Mutating a nanobody against ribosome hibernation promoting factor

The surface covered by the binder is a largely helical face, bordered by loops and a short stretch of strand, on the ribosome hibernation promoting factor of Candidatus Cloacimonadota. It mixes aromatic and aliphatic side chains with charges of both signs. All structures and outcomes here are computed, so each verdict reflects a modelled interface and not an assay.

Target sequence, possibly one domain of the protein: MQITITARHFELTDPIKEYAEGAIRGLKKYFDHIIIAEMILQVEKNRNIAELNLRVKKLTLVAKARENDMYTAIDSVVRKMERQIKRKIGKMKNHHSNGKVALKKLDSVEFETPNIIRKSLKPVELDLDNAIDAISKSQDDFFIFKNVGADNVTMVKKIKDGFEVIEIQ

Starting nanobody (VHH): DVQLVESGGGVVQPGGSLRLSCVASGYTYNIYITGWYRQAPGKEREKVAHILRNGYTEYADSAKGRFTISRDESKNTVYLQMNSLRPEDTAAYYCRAFHSSLNRWYWGQGTLVTVSS

Residues are numbered sequentially along each chain, without an antibody numbering scheme. Mutations are always in the binder, and each variant is made from and compared with the working design, the best so far. The starting nanobody fills that role first, although it has no reliably predicted binding position.

Variant 1. I33S, in CDR1, ranks lower. It trades a branched hydrophobic side chain for a small polar one. Neither version is placed on the target with confidence, so no contact can explain the difference. I33 stays.

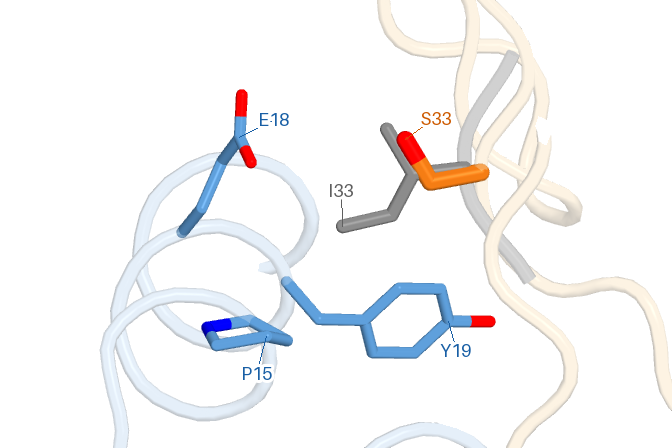
I33S near target P15, E18 and Y19, with the old side chain gray, the new one orange and target residues blue. Each close-up shows one of several predicted models, with close polar atoms joined by dashes; a bond that most other predictions lack is treated as absent in the text.

Variant 2. R53P, in CDR2, is computed to be unfavorable. Proline removes a positive charge and restricts the backbone, but the binder's position remains too uncertain to say whether either matters. The mutation is dropped.

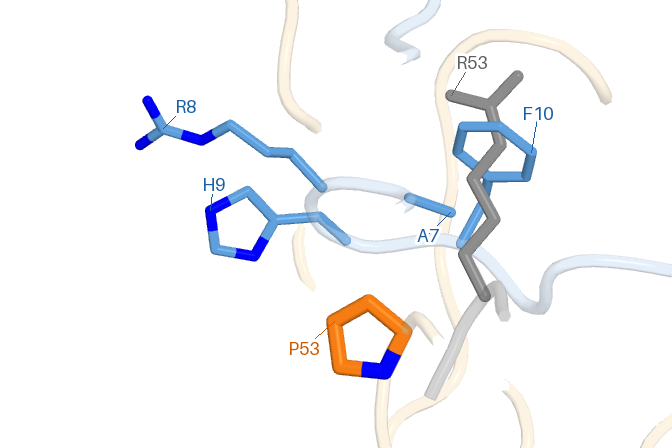
R53P near target A7, R8, H9 and F10, with the old binder laid onto the new pose.

Variant 3. With L102F, in CDR3, the modelled interaction gets stronger. The binder now has a credible placement, in which F102 grazes target A134, K137 and S138. A broad ring may cover this helix end better than leucine, though such light contact hardly explains the result. F102 enters the working design.

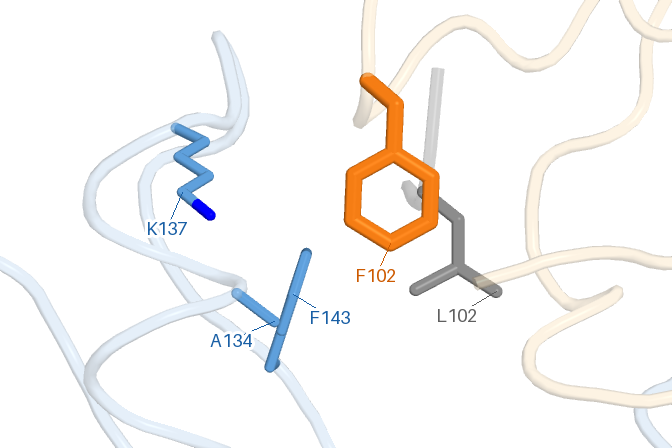
L102F with target A134, K137 and F143.

Variant 4. Y32R + R53Y, in CDR1 and CDR2, ranks higher. R32 preserves the packing that Y32 made against target Y19 and Y71 and adds a salt bridge to target D69, despite lying near the positive target K119. Position 53 exchanges an arginine resting against K119 for a tyrosine against Y19. The pair plausibly puts charge and ring in more suitable surroundings, but this variant cannot divide the credit. Both are kept.

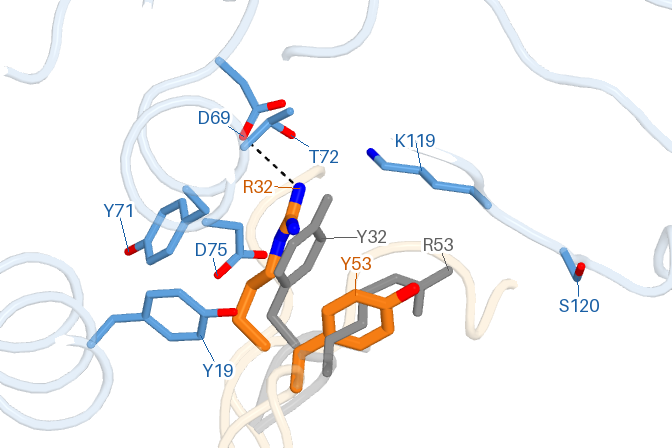
Y32R + R53Y with target residues including Y19, D69, Y71 and K119.

Variant 5. Predicted affinity is higher with H99N, in CDR3. Neither histidine nor asparagine makes a lasting contact with the target. Elsewhere, binder N30 gains a hydrogen bond to target K119, and binder N103 gains one to target Q139. The effect may therefore be indirect, through the shape of the loop. N99 is carried forward.

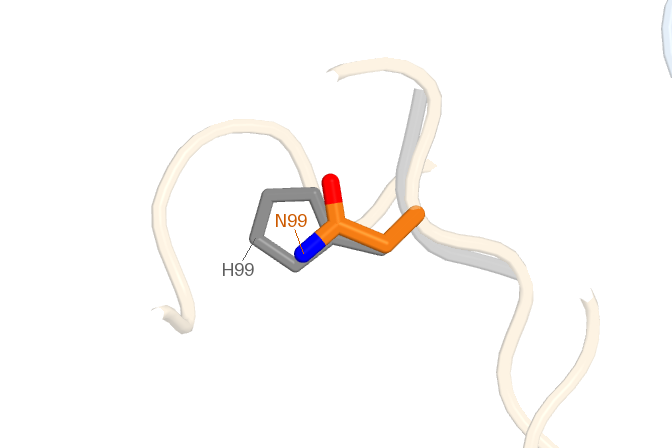
H99N, with no target residue close enough to be drawn.

Variant 6. R32Y makes the modelled interaction weaker. Tyrosine still lies against target Y19 and Y71, but the salt bridge to D69 disappears, as does the bond from binder N103 to target Q139. Relief from the like charge of target K119 does not compensate, nor do contacts gained by binder Y29 and Y53. This reversal isolates position 32 and suggests that its charge pairing is valuable. R32 remains.

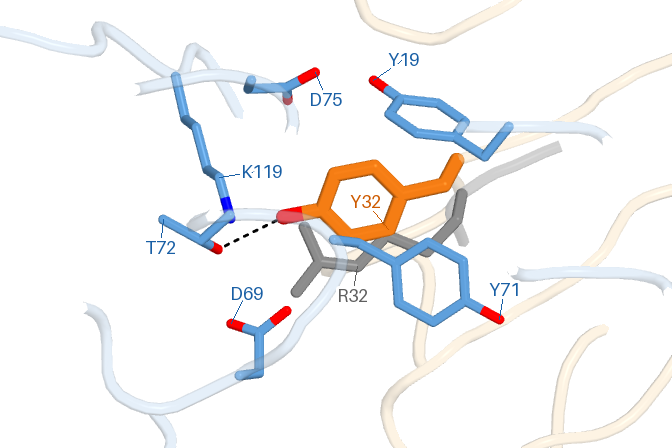
R32Y with target residues including Y19, D69, Y71 and K119.

Variant 7. R32Y + F102L ranks far lower. The bridge to target D69 is again lost, although Y32 now hydrogen-bonds to target K119. Where F102 lay against both target K137 and S138, leucine reaches only S138. Since the drop exceeds that of R32Y alone, the ring at 102 appears to contribute, in agreement with variant 3. Neither mutation is retained.

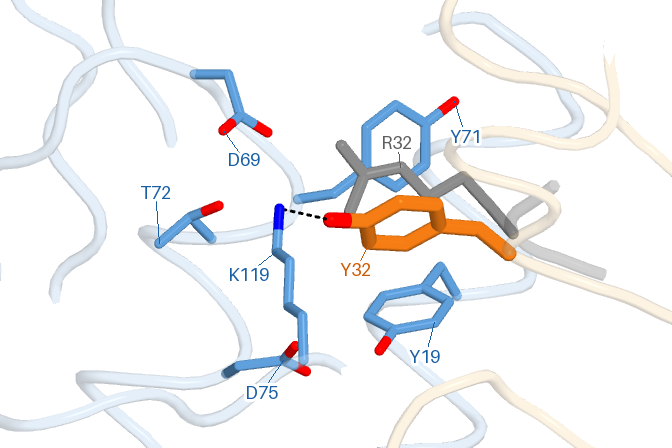
The R32Y mutation of this pair, with target residues including Y19, D69, Y71 and K119.

Variant 8. N103D, in CDR3, leaves predicted affinity about the same. Aspartate resembles asparagine in shape and preserves the hydrogen bond to target Q139, which probably explains why the added charge is tolerated. Binder Y29 gains contact with target I144, without a clear net benefit. The working design keeps N103.

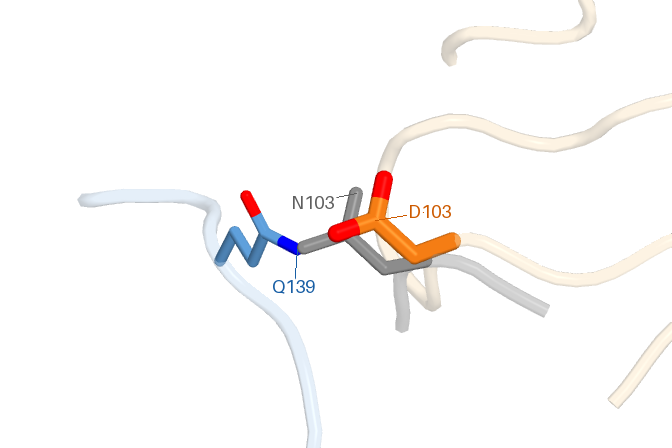
N103D with target Q139.

Variant 9. Y56D + N103H, in CDR2 and CDR3, is computed to be strongly unfavorable, and the binder can no longer be placed reliably. Y56 had rested on target G22, R25 and G26, while N103 bonded to target Q139. Glycines leave a helix surface open to a flat ring, which a short, charged aspartate would cover poorly. That is a plausible cause, but histidine at 103 may also contribute. Both mutations are discarded.

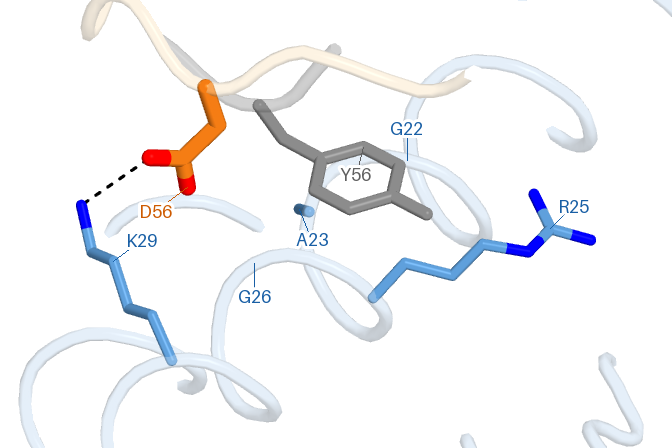
The Y56D mutation of this pair, with target G22, A23, R25, G26 and K29.

Variant 10. F102Y ranks about level with the working design. The ring still packs against target K137 and S138, and tyrosine adds a hydrogen bond to the backbone of target A134, while binder N103 loses its bond to target Q139. Taken with the leucine results, this suggests that the ring matters more than the hydroxyl. F102 stays.

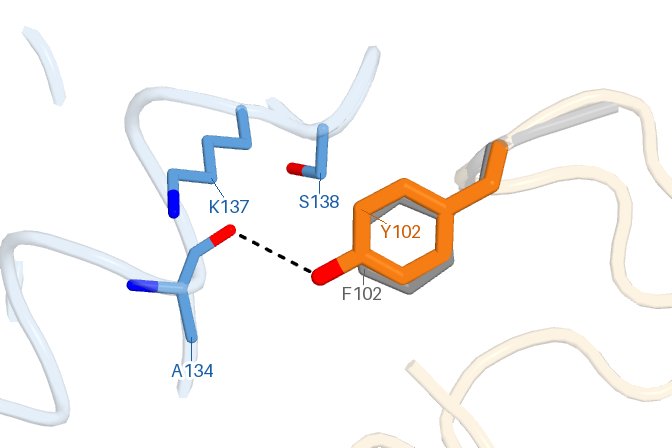
F102Y with target A134, K137 and S138.

Variant 11. Y27G, in CDR1, lowers predicted affinity. Y27 packed against target A134 and F143 and hydrogen-bonded to target D140, whereas glycine holds no stable contact. The binder shifts, its Y29 leaves target L121, and its N30 loses bonds to target K119 and D140. The tyrosine seems to anchor this part of the loop, and it is retained.

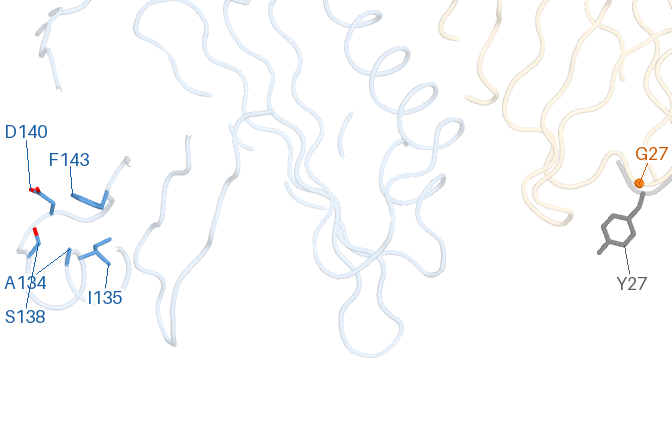
Y27G with target residues including A134, D140 and F143.

Variant 12. W105Y, in CDR3, is computed to be favorable. The smaller ring still lies against target P15, and it adds a hydrogen bond to target E18. Binder K47 and H50 give up their interactions with E18, and binder Y27 loses its bond to target D140. Meanwhile, binder L52 and Y56 gain packing on target A23, and Y53 on target Y19. The benefit may come from both the new bond and a better seating of CDR2. Y105 joins the working design.

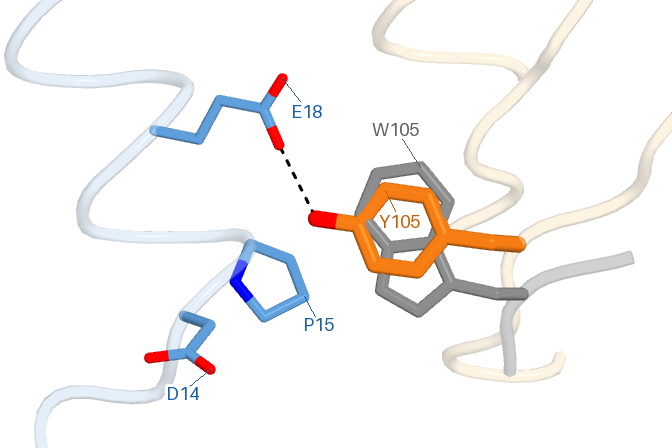
W105Y with target D14, P15 and E18.

Variant 13. The modelled interaction gets much weaker with I33Y. Isoleucine fitted against target E18 and Y19, but with tyrosine the binder has no dependable placement. The larger ring may not fit here. Since serine also ranked lower, albeit in an uncertain complex, a medium-sized hydrophobic residue seems best suited. I33 is kept.

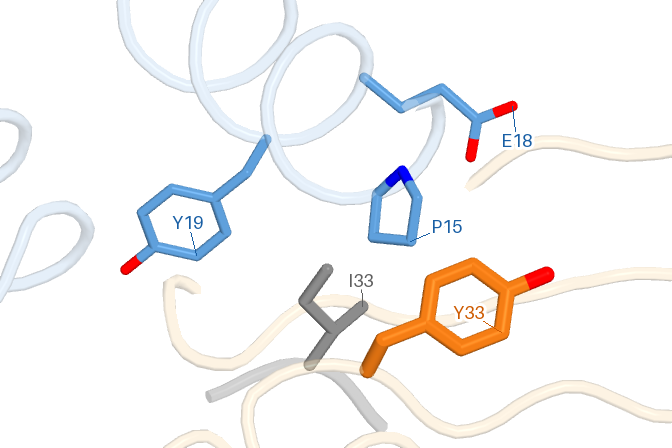
I33Y with target P15, E18 and Y19.

Variant 14. With Y53R, predicted affinity is far lower. Tyrosine packed against target Y19, which arginine only brushes. The binder shifts, and its new contacts, including a salt bridge from R32 to target D140, do not make up the loss. Aromatic packing on Y19 probably helps hold the binder in place. Together with variant 6, this supports each half of variant 4. Y53 remains.

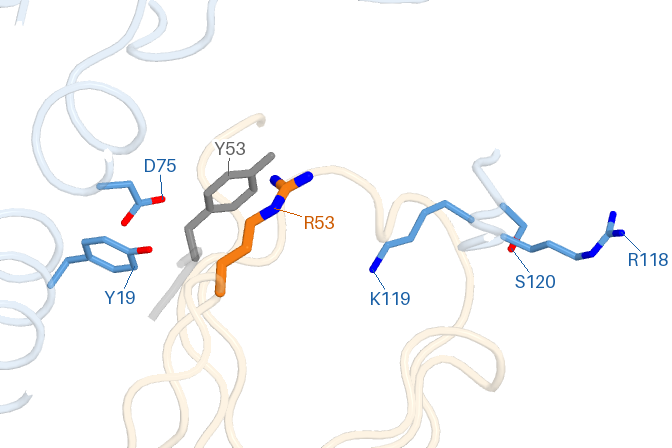
Y53R with target residues including Y19, D75, R118 and K119.

Variant 15. R96H, in CDR3, ranks much lower. Arginine formed a salt bridge with target E18, while the shorter, mostly neutral histidine makes no persistent contact. Binder Y56 also loses its hydrogen bond to target E82, and binder E58 its packing on target R25. The bridge may thus help position CDR2 as well. R96 stays.

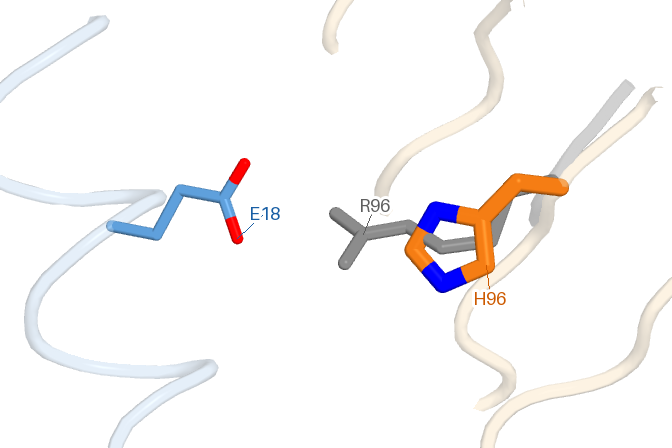
R96H with target E18.

The best design overall is variant 12, which carries Y32R + R53Y + H99N + L102F + W105Y. It ranks far above the starting nanobody, and its interface is predicted with confidence.

Final sequence: DVQLVESGGGVVQPGGSLRLSCVASGYTYNIRITGWYRQAPGKEREKVAHILYNGYTEYADSAKGRFTISRDESKNTVYLQMNSLRPEDTAAYYCRAFNSSFNRYYWGQGTLVTVSS

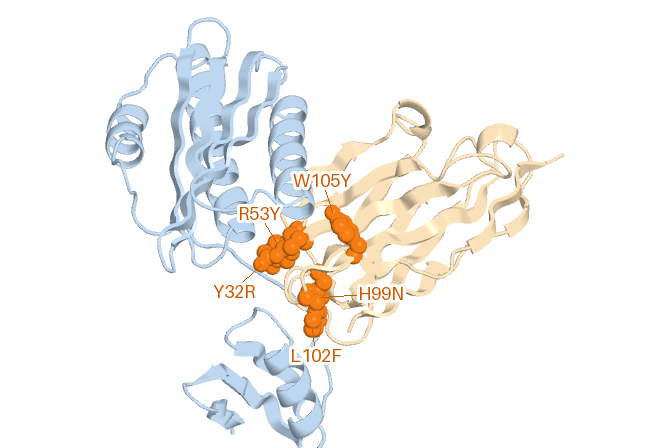
The whole final complex, with the target pale blue, the binder pale orange and side chains that differ from the start shown as orange spheres.

On this target, the predictions favor a binder that packs around Y19 and pairs with the nearby acids. Against target Y19, they favor a ring at binder position 53 and a medium-sized hydrophobic side chain at 33. Arginines at 32 and 96 suit target D69 and E18, and tyrosine at 105 covers target P15 while bonding to E18. On the flank, tyrosine at 27 meets target A134 and F143, and phenylalanine or tyrosine at 102 suits target K137 and S138. Binder Y56 covers the helix around target G26, though its contribution was never isolated. Asparagine is preferred to histidine at 99, apparently indirectly, and 103 accepts asparagine or aspartate.

The predictions argue against removing either salt-bridging arginine, giving up the rings at 27, 53 or 102, or putting a bulky ring at 33. An added hydrogen bond is not by itself a reason to expect higher affinity.